# Mutating a nanobody against a Shewanella glutamine amidotransferase domain

An arginine on a helix of the target, a glutamine amidotransferase domain-containing protein from Shewanella, marks this site: in the starting model it meets acidic side chains of the nanobody's CDR3. All structures and binding effects here are computed, not measured, and may be mistaken.

Target: MMPVFVVMQTNLQAYGEVHDTLDNRWAGFFIQAGILPIYLPNNLDVATAMLSSDIARGAIFTGGGEYSLDASDTRSQLERLVMDWSVQHGYPLIGVCRGMQAMLLYKGAQLRPCLGQVCAQQQILFCQQVIKVNSYHQFECINIPAEFEVIGTGDNGMVKAVKGKQLSWLAIMWHPERLMPQRKQDLQLFNQFLTQGAVCKD

Starting nanobody: QVQLVETGGGLVQPGGSLKLSCAASGSLSGFGSFGWYRQAPGKQRELVATMVSSGETVSEDSVKGRFTISRDNAKNTVYLQMNSLKPEDTAVYYCNAIDKYNDEIQYWGQGTQVTVSS

The two are predicted to dock like this:
Amino acid sequence: MMPVFVVMQTNLQAYGEVHDTLDNRWAGFFIQAGILPIYLPNNLDVATAMLSSDIARGAIFTGGGEYSLDASDTRSQLERLVMDWSVQHGYPLIGVCRGMQAMLLYKGAQLRPCLGQVCAQQQILFCQQVIKVNSYHQFECINIPAEFEVIGTGDNGMVKAVKGKQLSWLAIMWHPERLMPQRKQDLQLFNQFLTQGAVCKD
Amino acid sequence: QVQLVETGGGLVQPGGSLKLSCAASGSLSGFGSFGWYRQAPGKQRELVATMVSSGETVSEDSVKGRFTISRDNAKNTVYLQMNSLKPEDTAVYYCNAIDKYNDEIQYWGQGTQVTVSS
């Protein structure tokens, strides 16, 4: 099993405590994809030490929660730290939903509010094949930087997946962990990208 | 538990106006977005307008320019101002909110009837 850093979601508790959380469906997804998750806490000092330890050479942003446009919260700062680390070392990074938004904004894309993309089941074009996936997002990414290739689109060309042309980055807008059953192709996508950099196999 | 209660529905003539209210039982800051949906008899529920937590709004093309979603954070209330009403706007209107931290959690009101008839 391949060790991979995983950035967790944060949740505000009833009395103002902030907890690191992750949807339990991710654990089942990771083991089936051959991934050993190494969870990064939302503490920048701890995360910096873990990133410097070389115990993993790739990362995943699991999504969940709304992206803050000012990016001042600790989770957004941690994601920026991981993105800097990924770029510096050439290590693979996969972003899911909110994670895709963070990755594209880091490179100069923009967000725009969108309709009909929350609690939806939809067909998209991904790697030139029609697939059925979920959707749980309120913003779409627009003005995609030239360093990305658009590899997935929904209705009216809405961007649903990109890959880096030179960076080892993959980003998708659907939640593969929430599908029942989880798609075998999503498991293979994560594994092959993290081990080989391959996506959209011919 | 979060509760949403719609008011302001009723009977109105074509070309008229109504303002729907959706009172939340808690602070609006706990939500990632707000929406108004409608369901006409024999049809599927459709999204009419949405407002994200930052205040940006999006409306369905058929109501764009006629319907406006807004909020009053002090009153924990979301509104739908409906102008230039048409008979095809006749439906039950539902308030919706999505949890700020878990977008699989949705809250729905009971609905309020809007009837546009001469």
């Amino acid at each position: 099993m391949m060790p991979v850093f995983v950035v967790m979601q944060t949740n505000l508790q009833a009395y103002g405590e902030v907890h690191d959380t992750l949807d339990n469906r991710w654990a089942g997804f990771f083991i089936q994809a051959g991934i050993l998750p190494i969870y990064l806490p939302n503490n920048l000092d701890v995360a910096t030490a873990m990133l410097s330890s070389d115990i993993a050479r790739g990362a995943i942003f699991t999504g969940g929660g709304e992206y803050s446009l000012d990016a001042s919260d600790t989770r957004s700062q941690l994601e920026r730290l991981v993105m800097d680390w990924s770029v510096q070392h050439g290590y693979p990074l996969i972003g899911v939903c909110r994670g895709m938004q963070a990755m594209l904004l880091y490179k100069g894309a923009q967000l725009r509010p969108c309709l009909g993309q929350v609690c939806a089941q939809q067909q998209i074009l991904f790697c030139q094949q029609v697939i059925k996936v979920n959707s749980y997002h309120q913003f779409e990414c627009i003005n995609i930087p030239a360093e990305f290739e658009v590899i997935g689109t929904g209705d009216n060309g809405m961007v649903k997946a990109v890959k880096g042309k030179q960076l080892s980055w993959l980003a998708i807008m659907w939640h593969p962990e929430r599908l029942m059953p989880q798609r075998k192709q999503d498991l293979q996508l994560f594994n092959q990208f993290l081990t080989q950099g391959a996506v959209c196999k011919d | 538990q979060v509760q949403l209660v719609e008011t302001g529905g009723g009977l109105v003539q074509p070309g008229g106006s109504l303002k729907l209210s959706c009172a939340a039982s808690g602070s609006l800051s706990g939500f990632g977005s707000f929406g108004w949906y409608r369901q006409a008899p024999g049809k599927q529920r459709e999204l009419v307008a949405t407002m994200v937590s930052s205040g940006e709004t999006v409306s369905e093309d058929s109501v764009k320019g006629r319907f406006t979603i807004s909020r009053d954070n002090a009153k924990n209330t979301v509104y739908l101002q409906m102008n230039s009403l048409k008979p095809e706007d006749t439906a039950v209107y539902y308030c919706n909110a999505i949890d700020k931290y878990n977008d699989e959690i949705q809250y729905w009101g009971q609905g309020t009837q809007v009837t546009v008839s001469s």

Numbering is sequential along each chain. Mutations are always in the nanobody, and each variant is made from and compared with the incumbent, the best design so far.

## Variant 1

I98L, Y101A and D103N alter CDR3, where I98 touches target V118, Y101 meets target Q9, N11 and L12, and D103 pairs with target R178. The variant is predicted to bind more weakly. No reliable pose emerges, so the mutations' separate effects are unknown.

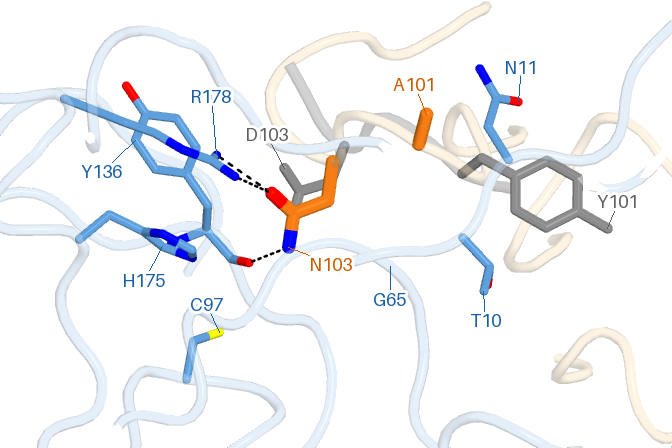
D103N and Y101A near target N11, Y136 and R178, with old side chains gray, new ones orange and target residues blue. In every panel, a dashed line is a polar contact in that particular model; the text counts only contacts that most of the models share.

## Variant 2

S53G removes a hydroxyl bonded to target E66, S59R enlarges a residue grazing target L115, and Y101F takes the hydroxyl off the ring beside target N11. The modelled interface deteriorates. The placement is too uncertain to show why.

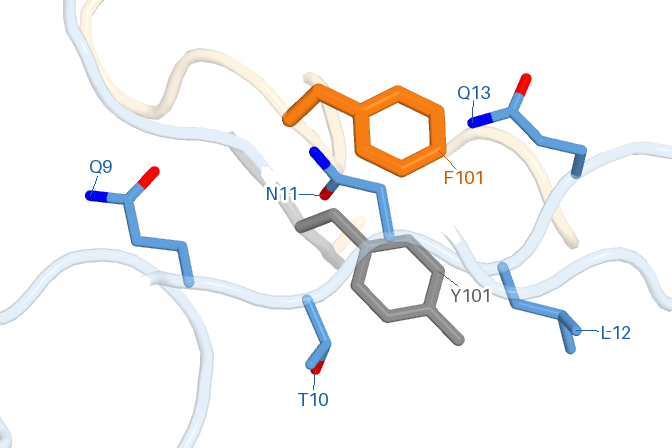
Y101F beside target Q9, N11 and L12.

## Variant 3

G32D adds charge near target E66 and Q138, S33F replaces a serine hydrogen-bonded to Q138, and V58A trims a contact with target P113 and L115. The combination is predicted to diminish binding greatly. Charge repulsion, crowding or lost packing could contribute, but there is no trustworthy pose to check.

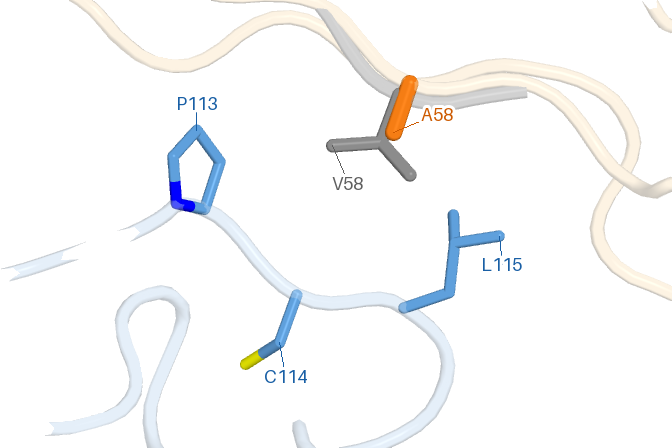
V58A, overlaid on the incumbent's pose, near target P113 and L115.

## Variant 4

S33Q lengthens the partner of target Q138, E56Y puts a ring where glutamate touches target P113, and Y101S removes the ring lying against target N11 and L12. Predicted binding is much weaker. With the complex poorly defined, no single mutation can be blamed.

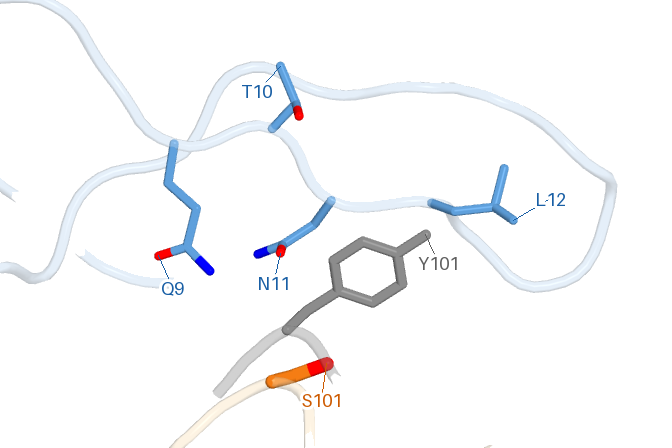
Y101S beside target Q9, N11 and L12.

## Variant 5

S33L replaces the hydroxyl bonded to target Q138, while D103N and E104P remove the acids facing target R178. E104 also pairs with target R25 and rests on target Y136. The modelled interface deteriorates sharply, leaving no dependable pose. Losing both charges beside the arginines is a plausible cause, as is proline's constraint on the backbone.

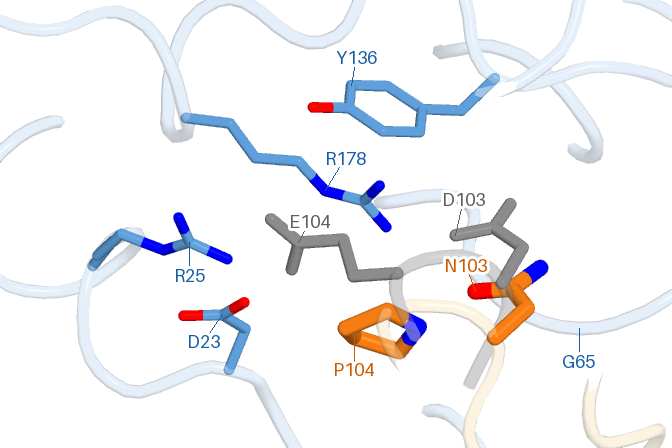
E104P and D103N, overlaid on the incumbent's pose, near target R25, Y136 and R178.

## Variant 6

L28I changes a residue with no lasting target contact, S33L again replaces the partner of target Q138, and V52I enlarges a contact with target F139. These mutations are predicted to diminish binding. The model is too uncertain to explain the loss.

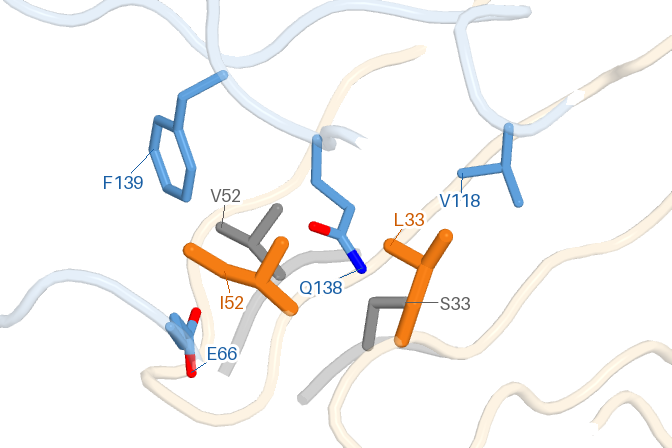
V52I and S33L near target Q138 and F139.

## Variant 7

S53G alone removes the CDR2 hydroxyl bonded to target E66. Predicted binding is essentially unchanged. G53 makes no consistent contact, nanobody E60 gains one with target L115, and Y101 loses its bond to target Q9 and its packing against L12. The serine's hydrogen bond appears dispensable, perhaps because water competes for it.

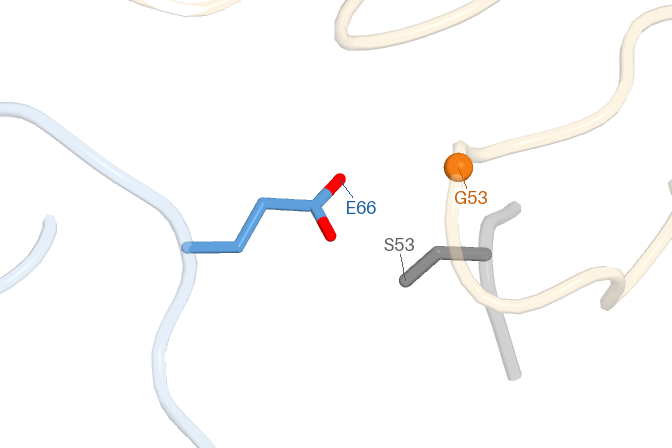
S53G beside target E66.

## Variant 8

V52L extends the CDR2 side chain resting on target F139. The modelled interface is neither better nor worse. Leucine also reaches target P113 and Q138, so touching more residues need not bring a gain. Valine stays.

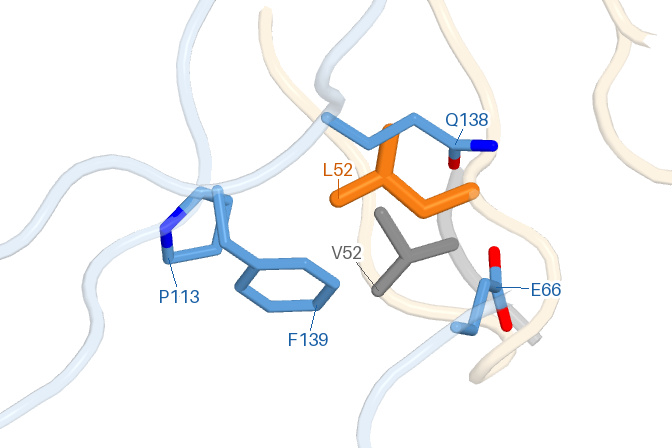
V52L among target P113, Q138 and F139.

## Variant 9

V58Y adds bulk against target P113 and L115, Y101F removes the hydroxyl near target L12, and D103N neutralizes a partner of target R178. The variant is predicted to bind far more weakly. It has no credible pose, leaving the cause open.

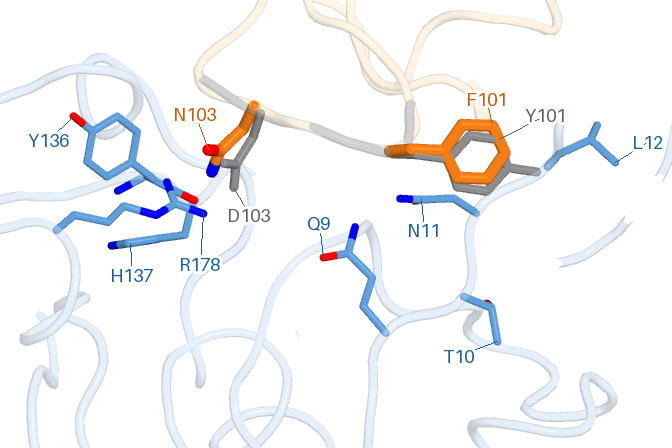
Y101F and D103N, overlaid on the incumbent's pose, near target N11, L12 and R178.

## Variant 10

T50P and V58K replace CDR2 residues that contact target L115, and S53D puts an acid in place of the serine bonded to target E66. The modelled interface deteriorates badly and its geometry becomes uncertain. Proline may distort the backbone, lysine suits a nonpolar patch poorly, and aspartate could repel E66.

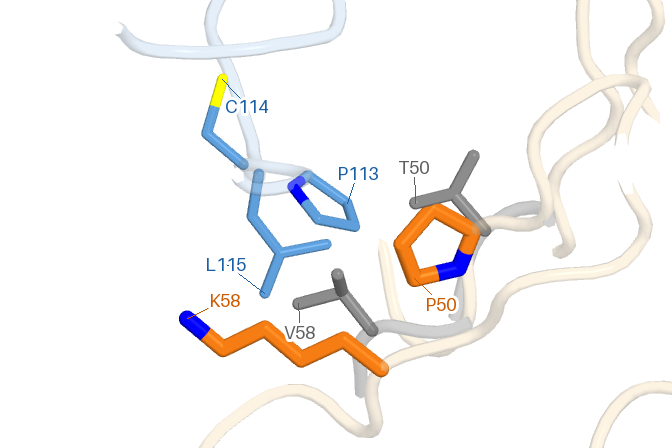
V58K and T50P, overlaid on the incumbent's pose, near target P113 and L115.

## Variant 11

D103F exchanges the aspartate paired with target R178 for an aromatic ring. This is predicted to boost binding greatly, and the variant becomes the incumbent. F103 packs against target G65, Y136 and Q138, although Y101 loses its packing against target L12. Burying a ring here probably outweighs the salt bridge, especially with nanobody E104 still available to R178.

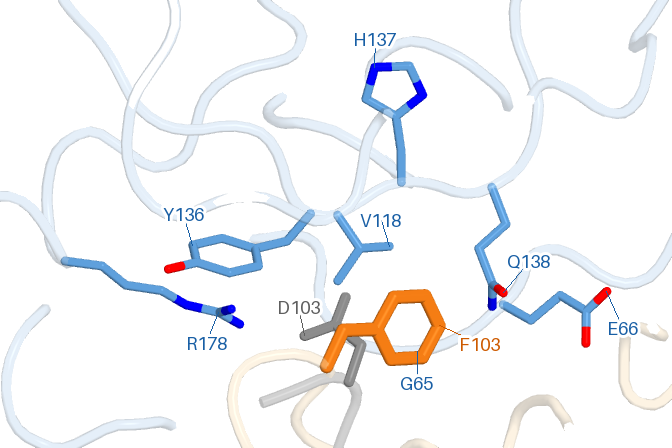
D103F among target G65, Y136, Q138 and R178.

## Variant 12

G32L enlarges a glycine skimming target E66 and Q138. Y101Q replaces a tyrosine that now lies against target Q9 and N11 and hydrogen-bonds to the L12 backbone, and F103K replaces the ring on target Y136. Much weaker binding is predicted. No pose is dependable, but losing both rings could well be costly.

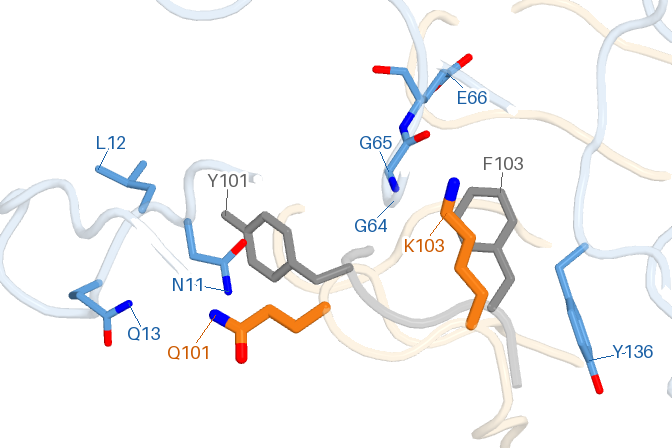
F103K and Y101Q, overlaid on the incumbent's pose, near target N11, G65 and Y136.

## Variant 13

In CDR2, T50I replaces a threonine now only brushing target L115, S53G removes the hydroxyl bonded to target E66, and E56Q neutralizes a residue against target P113 and F139. The modelled interface improves, and all three are carried forward. I50 packs against L115, Q56 keeps the same neighbours, and the backbones of G53 and S54 bond to E66. Better nonpolar contact, less negative charge near E66 and a more flexible loop may each help.

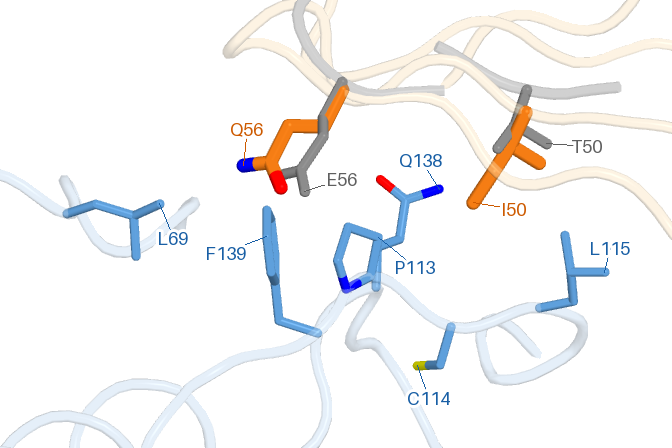
E56Q and T50I near target P113, L115 and F139.

## Variant 14

I50T and Q56E restore the earlier residues at target L115 and at P113 and F139, while S54T alters a serine whose backbone bonds to target E66. The result is predicted to bind more weakly. T50 still reaches L115, but E56 loses F139, and T54 merely grazes F139 without bonding to E66. Either the reversions or threonine's branching could be responsible.

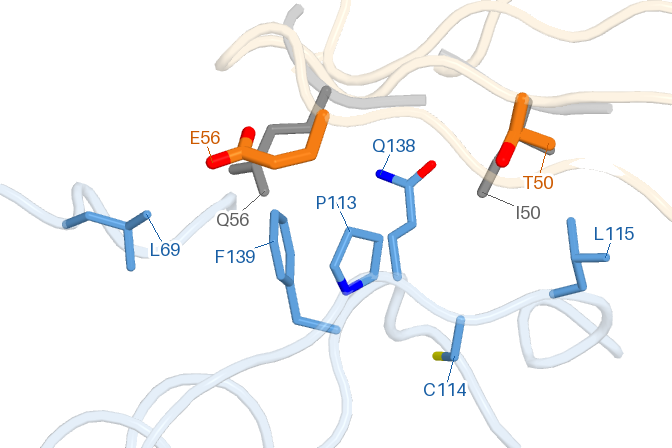
Q56E and I50T near target P113, L115 and F139.

## Variant 15

Y101N shortens the residue that lies against target Q9 and N11 and bonds to the backbone of L12. The mutation is predicted to diminish binding. N101 retains the backbone hydrogen bond to Q9 and the N11 contact, but loses the Q9 packing and the L12 bond; nanobody S54 also releases target E66. Tyrosine's reach and hydroxyl probably both matter.

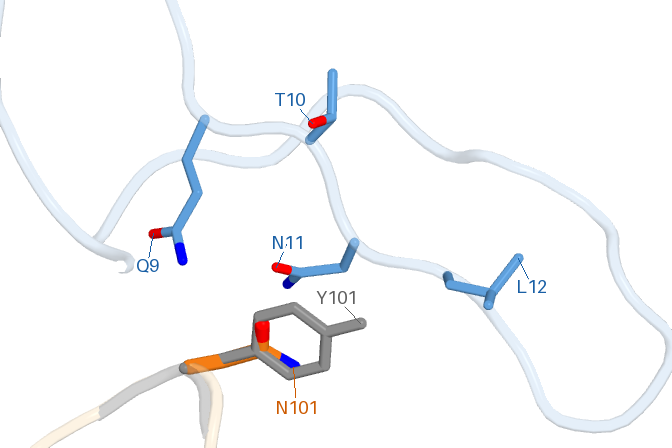
Y101N beside target Q9, N11 and L12.

## Variant 16

S33Q lengthens the serine bonded to target Q138, I98V trims a contact with target V118, and F103Y adds a hydroxyl to the ring against target G65, Y136 and H137. The variant is predicted to bind more tightly and becomes the incumbent.

Q33 and V98 make little or no contact. Y103 packs against target V118, Y136, H137 and Q138 and hydrogen-bonds to Q138, apparently taking over their roles. The nanobody's G32 backbone also bonds to Q138, and its S54 side chain to target E66. Y103 is a likely contributor, though it is not tested alone.

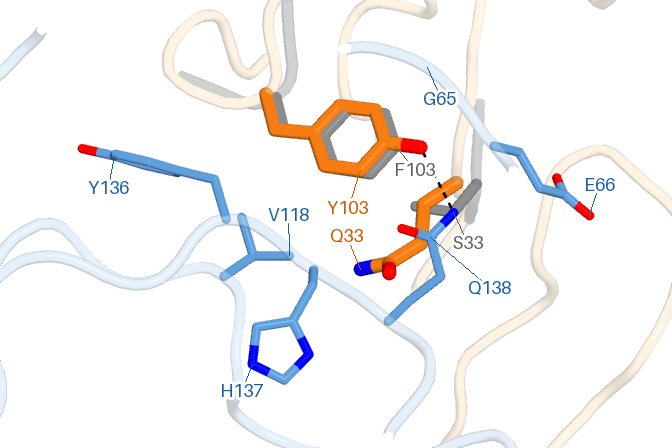
F103Y and S33Q near target V118, Y136, H137 and Q138.

## Variant 17

S54E replaces a serine that holds target E66 through both backbone and hydroxyl. The modelled interface deteriorates severely. E54 makes no stable contact, probably because it lacks the donor hydroxyl and is repelled by E66.

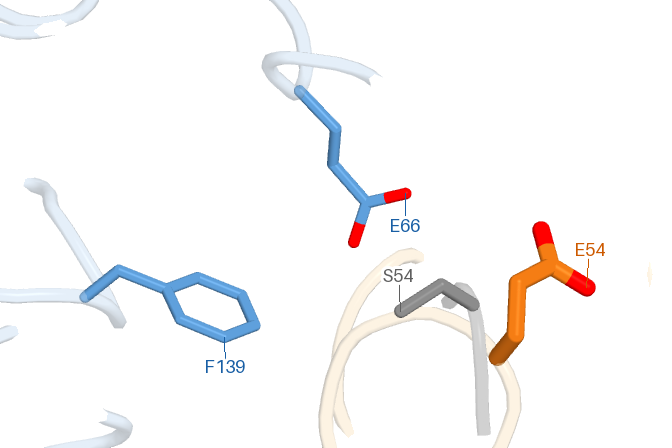
S54E near target E66 and F139.

## What this target wants

Variant 16 is the best design overall, with a confidently modelled interface and much tighter predicted binding than the start. It carries S33Q, T50I, S53G, E56Q, I98V and D103Y.

Final nanobody: QVQLVETGGGLVQPGGSLKLSCAASGSLSGFGQFGWYRQAPGKQRELVAIMVGSGQTVSEDSVKGRFTISRDNAKNTVYLQMNSLKPEDTAVYYCNAVDKYNYEIQYWGQGTQVTVSS

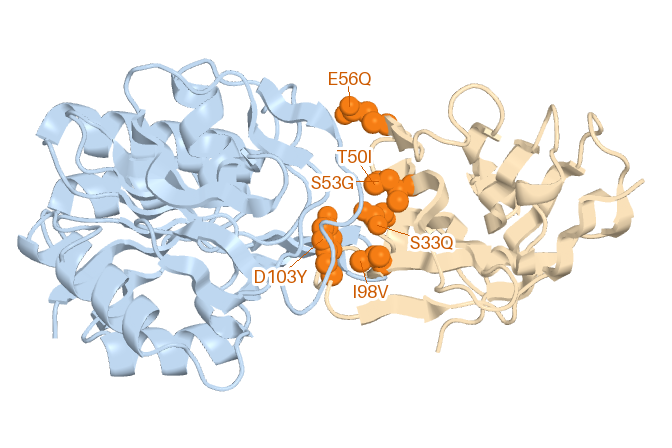
The final complex, with the target pale blue, the nanobody pale orange and side chains that differ from the start as orange spheres.

In CDR3, the predictions most clearly favor an aromatic ring at position 103, against target Y136 and Q138. They also favor Y101 along target Q9, N11 and L12. E104 pairs with target R25 and R178 despite the like charge of nearby D23, though it is never changed alone.

Nonpolar L47, I50, V52 and V58 cover the patch formed by target P113, L115 and F139, with neutral Q56 alongside. Small G53 and S54 offer hydrogen bonds to target E66, and the G32 backbone does so to target Q138.

The predictions argue against an acid at position 54 and against shortening Y101 to asparagine. Proline at 50 or 104 and lysine at 58 or 103 appear only in unfavorable combinations, so the case against them is weaker.